The target is the transcriptional regulator BlaI: MRRMNGLGDLERAVMDTLWASPTPQTVRQVHEALSRDRSLAYTTVMTVLQRLAKKNLVTQIRDDRAHKYVPTHPREDLVASLMVDALSEADAPGSRHAALVSFVGRVGADEAEALRNALDELEAARGSSDTR

Our starting binder is: SEEEEEIERKYRQYISSFRLLVKNYSEAKGNPKKREPFLSALRYRFRGMFKFLEENGLVGKAIDYLKRNSKDPELIRLFYRLKREYKREQ

Predicted structure:
Amino acid sequence: MRRMNGLGDLERAVMDTLWASPTPQTVRQVHEALSRDRSLAYTTVMTVLQRLAKKNLVTQIRDDRAHKYVPTHPREDLVASLMVDALSEADAPGSRHAALVSFVGRVGADEAEALRNALDELEAARGSSDTR
Amino acid sequence: SEEEEEIERKYRQYISSFRLLVKNYSEAKGNPKKREPFLSALRYRFRGMFKFLEENGLVGKAIDYLKRNSKDPELIRLFYRLKREYKREQ
Repeated sequence: MRRMNGLGDLERAVMDTLWASPTPQTVRQVHEALSRDRSLAYTTVMTVLQRLAKKNLVTQIRDDRAHKYVPTHPREDLVASLMVDALSEADAPGSRHAALVSFVGRVGADEAEALRNALDELEAARGSSDTR
Repeated sequence: SEEEEEIERKYRQYISSFRLLVKNYSEAKGNPKKREPFLSALRYRFRGMFKFLEENGLVGKAIDYLKRNSKDPELIRLFYRLKREYKREQ
């Protein structure tokens, strides 16, 4: 599946609403959530959801009463793609390392532990020895 | 208690959503382009659901329920398949 970085402001707002929701959402539910602090036509939200479905960023679910939408992929998939793109913008490997060091210095303890766990899994997959 | 009521509400929401996604996945049989996004969404939402079930001791309850609602044999089969994938990622 191909990922696109250039989501428009409204497309992003729709995705954020869906990622925050524990259940599949109708066009009306998304419209209600976004209309709390802006004026939006119902048909505008419907069109955005259909466009996101064509991009495979949301999946349309048939339900007895109305079609519902869920994200096709988790938010971290989009975020990871953006992070990789940002690192690829670095001109040289030393620049990438400096950016990574700076990033690690800014994350919280929970994120640091997640990074350590991810790195441990990577080392295990490569056959690196762990004396445990 | 209020905490127990919220856990039960979330449980019902997760199970209902899982059943709905599986139904759509099953109905897309023979259309790979349509079926693939349902599987991706199932993988994504299963991780959150299963973590919730584990943390609250509800995995057994969920399995019993899904077995009783077995008109679609994919329901319990997909649950176990996704559980294996989830455990592999841990």

Every structure and binding outcome here is a computed prediction, with no experimental measurement behind it.

## Candidate 1: L66I

We begin with L66I in the binder's third helix, and the predicted outcome for engagement of the target is essentially no change. Neither leucine nor isoleucine keeps up any contact with BlaI here, so we have exchanged similar hydrophobic side chains outside the interface. The starting design remains the current lead.

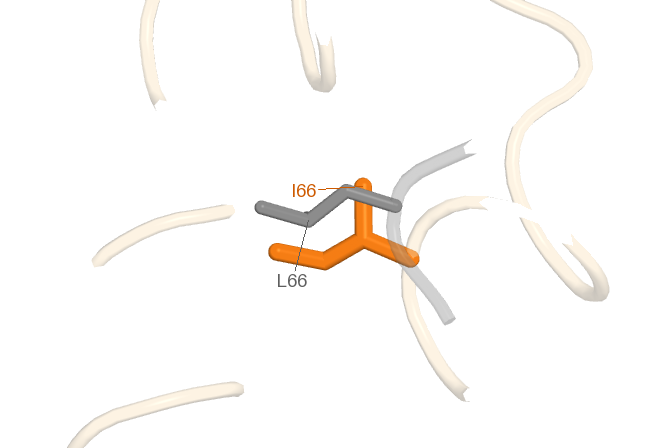
L66I is shown with the old side chain gray and the new one orange; target residues, blue in these close-ups, are too distant to appear here. Only one of the repeated predictions is pictured each time, with dashes for its possible hydrogen bonds; the text follows the consensus of the predictions, so the two can differ.

## Candidate 2: N24D and F38N

Now N24D with F38N: predicted binding deteriorates against the current lead. Binder N24, in helix 1, lies against target I61 and hydrogen-bonds to the backbone of target R62. Binder F38, in helix 2, rests on target T59 and I61. With a charge replacing the amide and a polar group replacing the ring, the binder cannot be placed reliably. Either substitution could be responsible, and we keep neither.

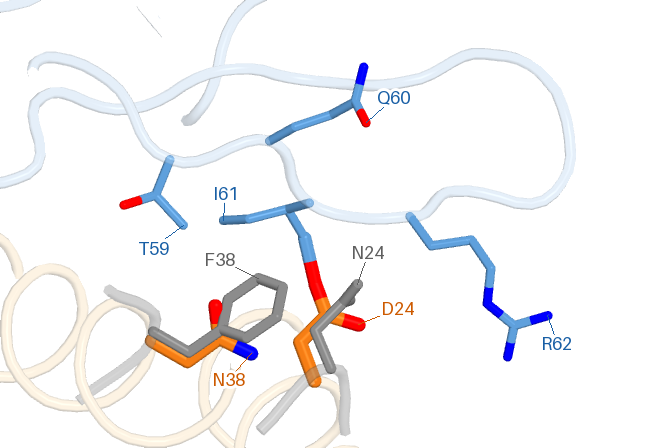
N24D and F38N are shown beside target T59, Q60, I61 and R62.

## Candidate 3: L21I

With L21I, the binder's predicted affinity rises. This helix 1 position sits against target I61 both before and after. Elsewhere, binder N24 gains packing against target R62, while binder R45 loses its hydrogen bond to the backbone of target S21. Isoleucine branches closer to the main chain than leucine, so it may seat the helix a little differently. This candidate becomes the current lead.

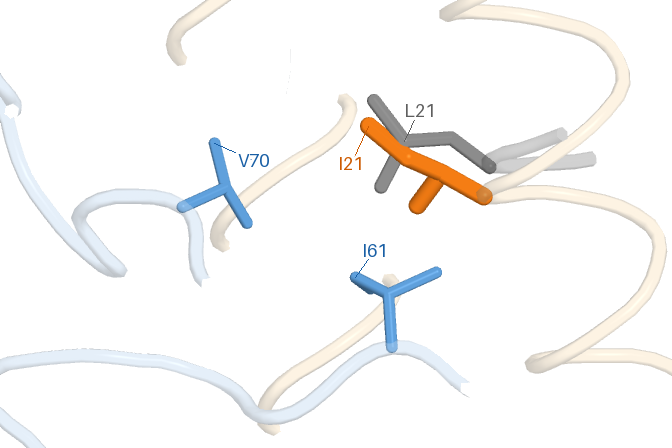
L21I is shown with target I61 and V70.

## Candidate 4: F38S and S40Q

In the variant carrying F38S and S40Q, both in helix 2, the modelled interaction is weakened. Binder F38 covers target T59 and I61, whereas serine only grazes T59. Glutamine at 40 makes fuller contact with target T72 and H73, but binder N24 stops packing against target R62, and binder P37 against target T59. Perhaps these polar replacements suit the surface poorly, though we cannot separate their effects. The current lead stands.

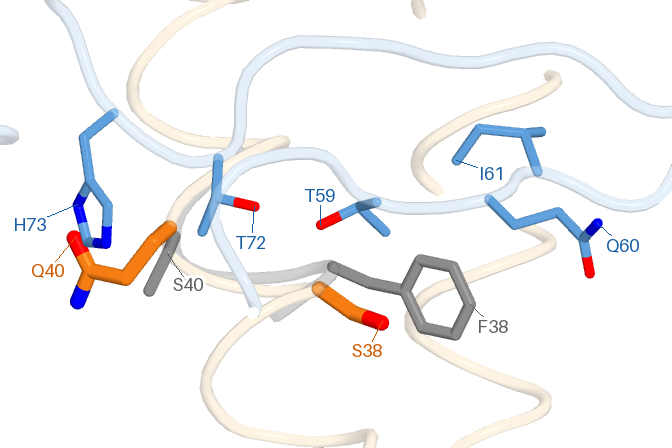
F38S and S40Q appear with target T59, Q60, I61, T72 and H73.

## Candidate 5: N24F and A41L

The predicted outcome of N24F with A41L is a large loss of engagement. No dependable bound arrangement emerges. Phenylalanine cannot reproduce the asparagine's hydrogen bond to the backbone of target R62. Meanwhile binder A41, in helix 2, lightly touches target T59, V70, P71 and T72, and leucine may be too big for that space. Both explanations are plausible, and both substitutions are dropped.

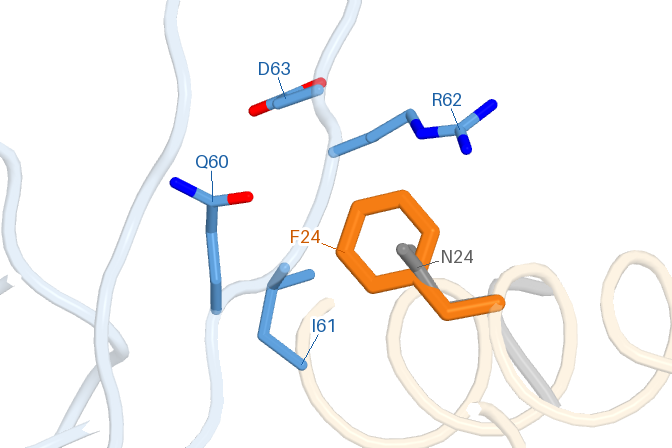
N24F, with the variant overlaid on the earlier design's pose, is shown near target Q60, I61, R62 and D63.

## Candidate 6: L20R and P37R

Next, L20R with P37R: computed binding deteriorates sharply. In the current lead, binder L20 in helix 1 contacts target I61 and D63, and binder P37 in helix 2 meets target T59. With the arginines, the binder's position becomes uncertain. Long, charged side chains may be hard to accommodate where compact nonpolar ones sit, although the pair does not tell us which site objects. We keep neither.

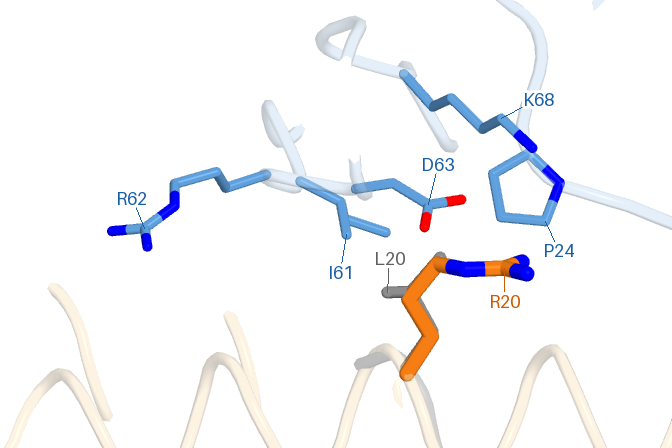
L20R is shown among target P24, I61, R62, D63 and K68.

## Candidate 7: N24T and K61R

With N24T and K61R, predicted affinity falls steeply, and the complex has no trustworthy geometry. Binder K61, in helix 3, has no lasting contact with BlaI, and arginine preserves its charge. Binder N24 touches target I61 and R62 and bonds to the R62 backbone. That makes position 24 the likelier cause, though this pair alone cannot establish it. The current lead is unchanged.

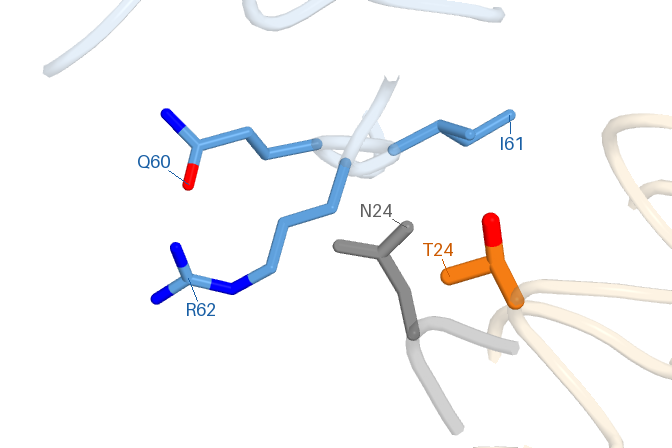
N24T is shown next to target Q60, I61 and R62.

## Candidate 8: Q13N and K87D

In the Q13N and K87D variant, the predicted interaction is roughly preserved. The shorter amide at position 13 of helix 1 still reaches target T23, and position 87, in helix 4, stays out of the interface with either charge. Binder S40 picks up hydrogen bonds to target H73 and the backbone of target T72. Notice that these bring no clear benefit, perhaps because they merely replace bonds to water. Neither substitution goes forward.

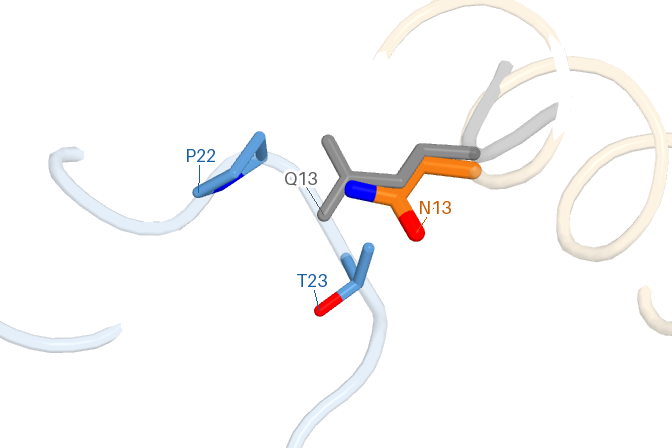
Q13N appears alongside target P22 and T23.

## Candidate 9: N24I and P37H

For N24I with P37H, the computed outcome is a large loss of engagement. Isoleucine has no polar group to offer the backbone of target R62, and histidine puts a larger ring where binder P37 fits against target T59. The binder has no convincing placement, so lost bonding and crowding are only inferences from the old contacts. We stay with the current lead.

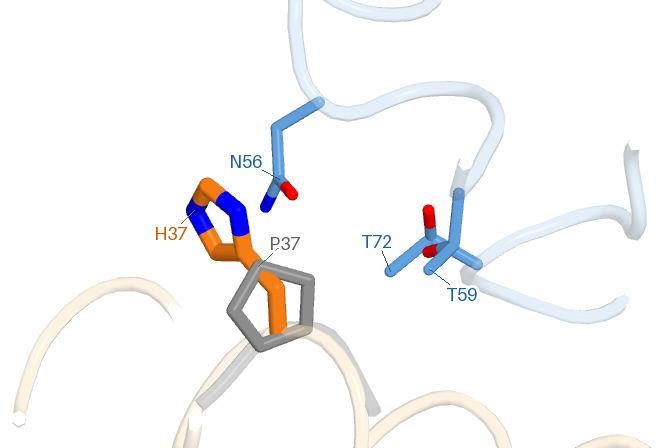
P37H, with the variant superimposed on the earlier design's pose, is shown with target N56, T59 and T72.

## Candidate 10: N24T

Now N24T alone: predicted binding deteriorates severely. The asparagine's contacts with target I61 and R62 give way to an unresolved complex, and this time we can assign the cause. N24T is enough to produce a loss like that of candidate 7, without K61R. Threonine can hydrogen-bond, but it is shorter and branched, which suggests that the target backbone needs the amide's particular reach and geometry. We retain N24.

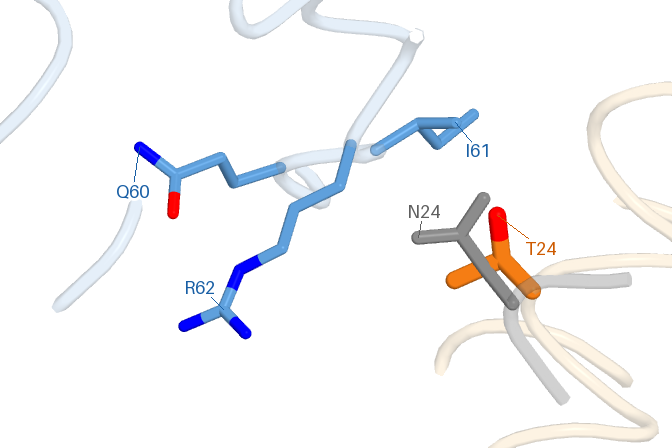
The single substitution N24T is shown with target Q60, I61 and R62.

## Candidate 11: N24I and S40N

With N24I and S40N, expected affinity falls a long way, and no reliable binding mode appears. Binder S40 only brushes target T72 and H73, so it has little contact to lose. Isoleucine at 24 again removes the amide that bonds to the backbone of target R62. Given the threonine result, that is the stronger suspect, though S40N may contribute. Both are set aside.

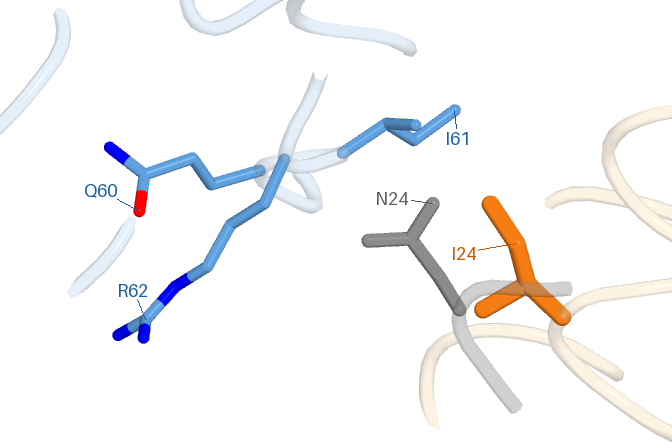
N24I is shown beside target Q60, I61 and R62.

## Candidate 12: L20F

In the L20F variant, the predicted interaction is greatly weakened. Binder L20 nestles against target I61 and D63, but with phenylalanine the binder has no well-defined place on BlaI. Both side chains are hydrophobic, so hydrophobicity alone is not enough. The site probably favors leucine's size and shape over a broad, rigid ring, a reading that also fits the candidate containing L20R. Leucine stays.

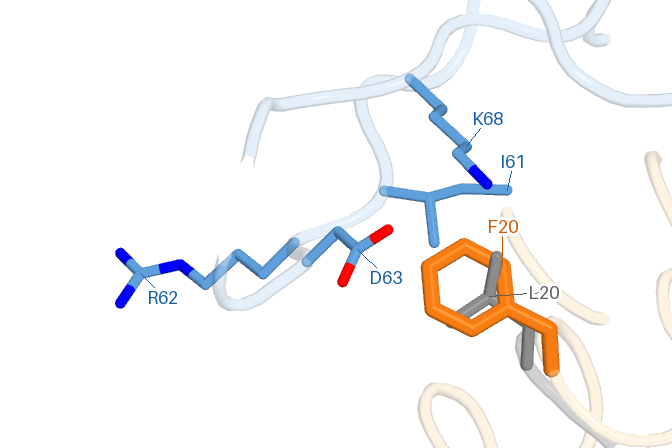
L20F appears with target I61, R62, D63 and K68.

## Candidate 13: K34M and F38Y

The predicted outcome of K34M with F38Y is no appreciable change in engagement. At position 34 of helix 2, neither lysine nor methionine holds a contact with the target. Tyrosine at 38 keeps the ring against target T59 and I61 and adds a hydrogen bond to the backbone of target Q60. The cost of taking its hydroxyl out of water may offset that bond. The current lead stays as it is.

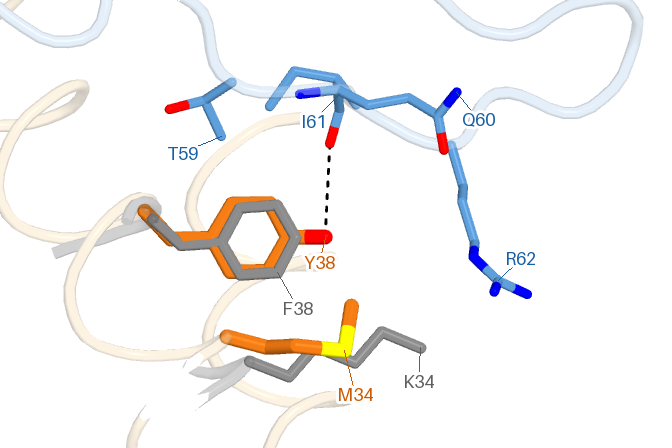
F38Y and K34M are shown with target T59, Q60, I61 and R62.

## Candidate 14: S40V and Y44F

Take S40V with Y44F, both in helix 2: predicted binding improves over the current lead. Where serine skims target T72 and H73, valine settles against T72. Phenylalanine keeps the tyrosine's contacts with target P71, H73 and P74. Each substitution removes a hydroxyl, so this face of the helix may be easier to bury, but we cannot credit either individually. Both join L21I in the current lead.

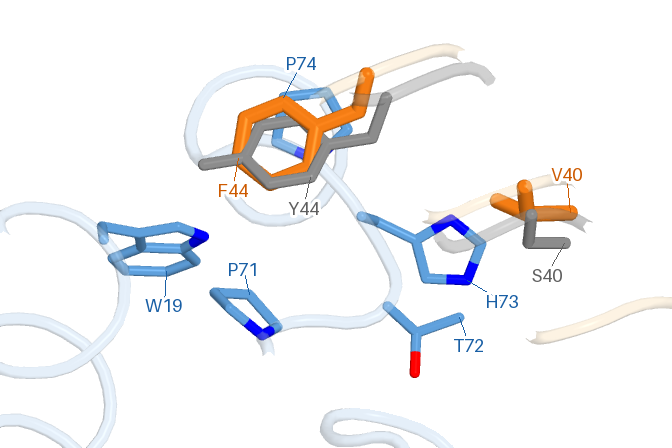
Y44F and S40V are shown among target W19, P71, T72, H73 and P74.

## Candidate 15: S17L and R45A

With S17L and R45A, computed affinity drops sharply. Binder S17, in helix 1, sits against target P24, and binder R45, in helix 2, hydrogen-bonds to the backbone of target P22. Afterwards, the binder cannot be positioned with any certainty. Leucine may crowd a spot suited to a small residue, and alanine cannot make the arginine's bond. Either could matter, and neither is kept.

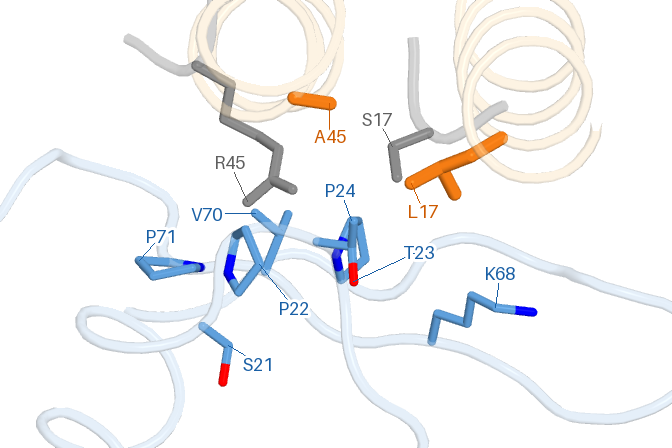
S17L and R45A appear with target S21, P22, T23, P24, K68, V70 and P71.

## Candidate 16: A41L and R45F

In the A41L and R45F variant, the modelled interaction is much weaker, with no credible bound structure. Binder A41 lies just within reach of target V70, P71 and T72, and phenylalanine at 45 gives up the hydrogen bond to target P22. A41L has now appeared in two heavy losses, which hints at limited room, but each time it has a companion. We keep the current lead.

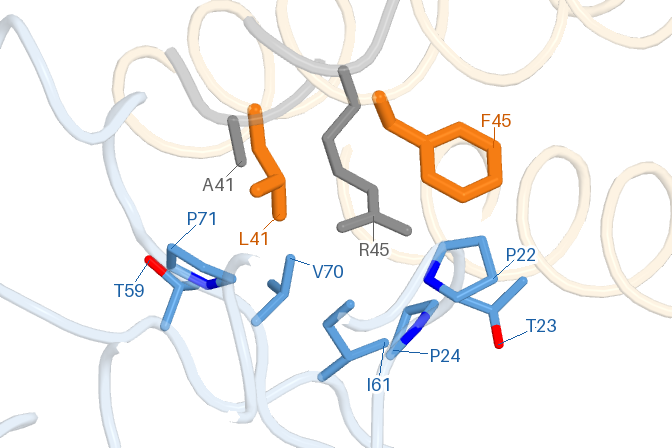
R45F and A41L are shown with target P22, T23, P24, T59, I61, V70 and P71.

## Candidate 17: F44L and R47N

For F44L with R47N, the predicted outcome is a loss of engagement. Leucine still contacts target P71, H73 and P74. Binder R47, also in helix 2, only grazes target P74 in the current lead, and asparagine makes no persistent contact. Binder V40 also loses its packing against target T72. A ring may fill this patch better, or the positive charge may help near target E76, its salt-bridge partner in the starting design. Both substitutions are discarded.

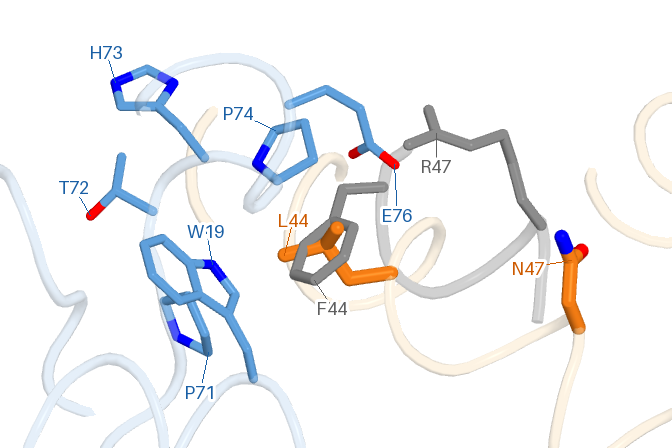
F44L and R47N are shown near target W19, P71, T72, H73, P74 and E76.

## Candidate 18: F38I and R45F

With F38I and R45F, predicted affinity rises. The local contacts do not explain it: isoleucine loses target I61 and only brushes T59, while phenylalanine trades the bond to target P22 for glancing contact with P22, T23 and P24.

Elsewhere, binder Y14 now rests on target P22, binder I21 on target P24, and binder A41 on target T59, while binder Q13 leaves target T23. The helices may be settling into a better overall fit. Since R45F is tolerated here, A41L also looks the likelier problem in candidate 16. We carry both F38I and R45F forward.

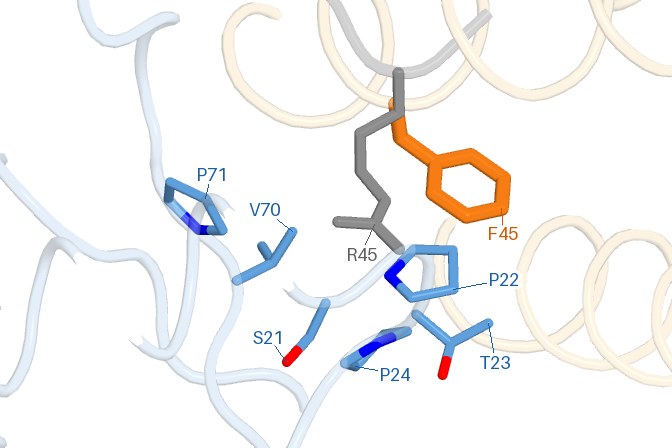
R45F is shown with target S21, P22, T23, P24, V70 and P71.

## What the predictions favor

Candidate 18 is our best design overall, combining L21I, F38I, S40V, Y44F and R45F. It is predicted to bind far better than the start, with a confidently modelled interface.

Its sequence is: SEEEEEIERKYRQYISSFRLIVKNYSEAKGNPKKREPILVALRFFFRGMFKFLEENGLVGKAIDYLKRNSKDPELIRLFYRLKREYKREQ

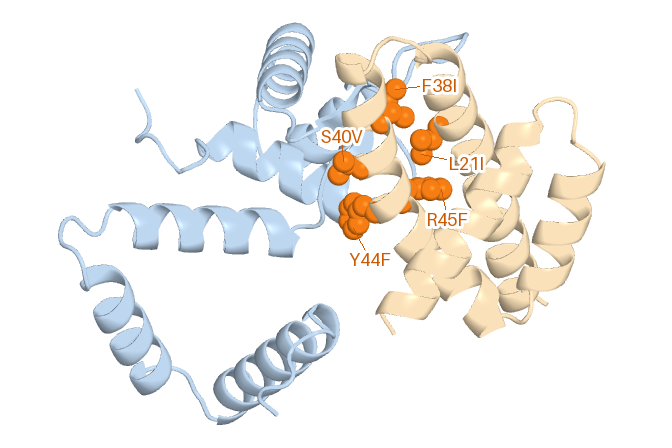
The whole final complex shows the target in pale blue and the binder in pale orange, with side chains that differ from the start as orange spheres.

So what does BlaI want? Along binder helix 1, the predictions favor precisely shaped aliphatic side chains around target I61: leucine at 20 and isoleucine at 21. They strongly favor asparagine at 24, bonding to the backbone of target R62, while binder E27 forms a salt bridge with that arginine. Binder Y14 and the small S17 cover target P22 through P24.

Along helix 2, they favor a largely nonpolar face. Binder P37 and A41 meet target T59, V40 meets target T72, and the F44 ring lies against target W19, P71, H73 and P74. Binder R47 supplies a positive charge for target E76. The evidence for V40 and F44 comes as a pair, as does that for I38 and F45.

The clearest things to avoid are replacing N24 and putting phenylalanine at 20. With less certainty, the predictions also discourage bulk at 17, 37 and 41, and small polar residues at 38. Extra hydrogen bonds do not necessarily improve predicted binding, so preserve the one from N24 and favor close, uncrowded packing along both helices.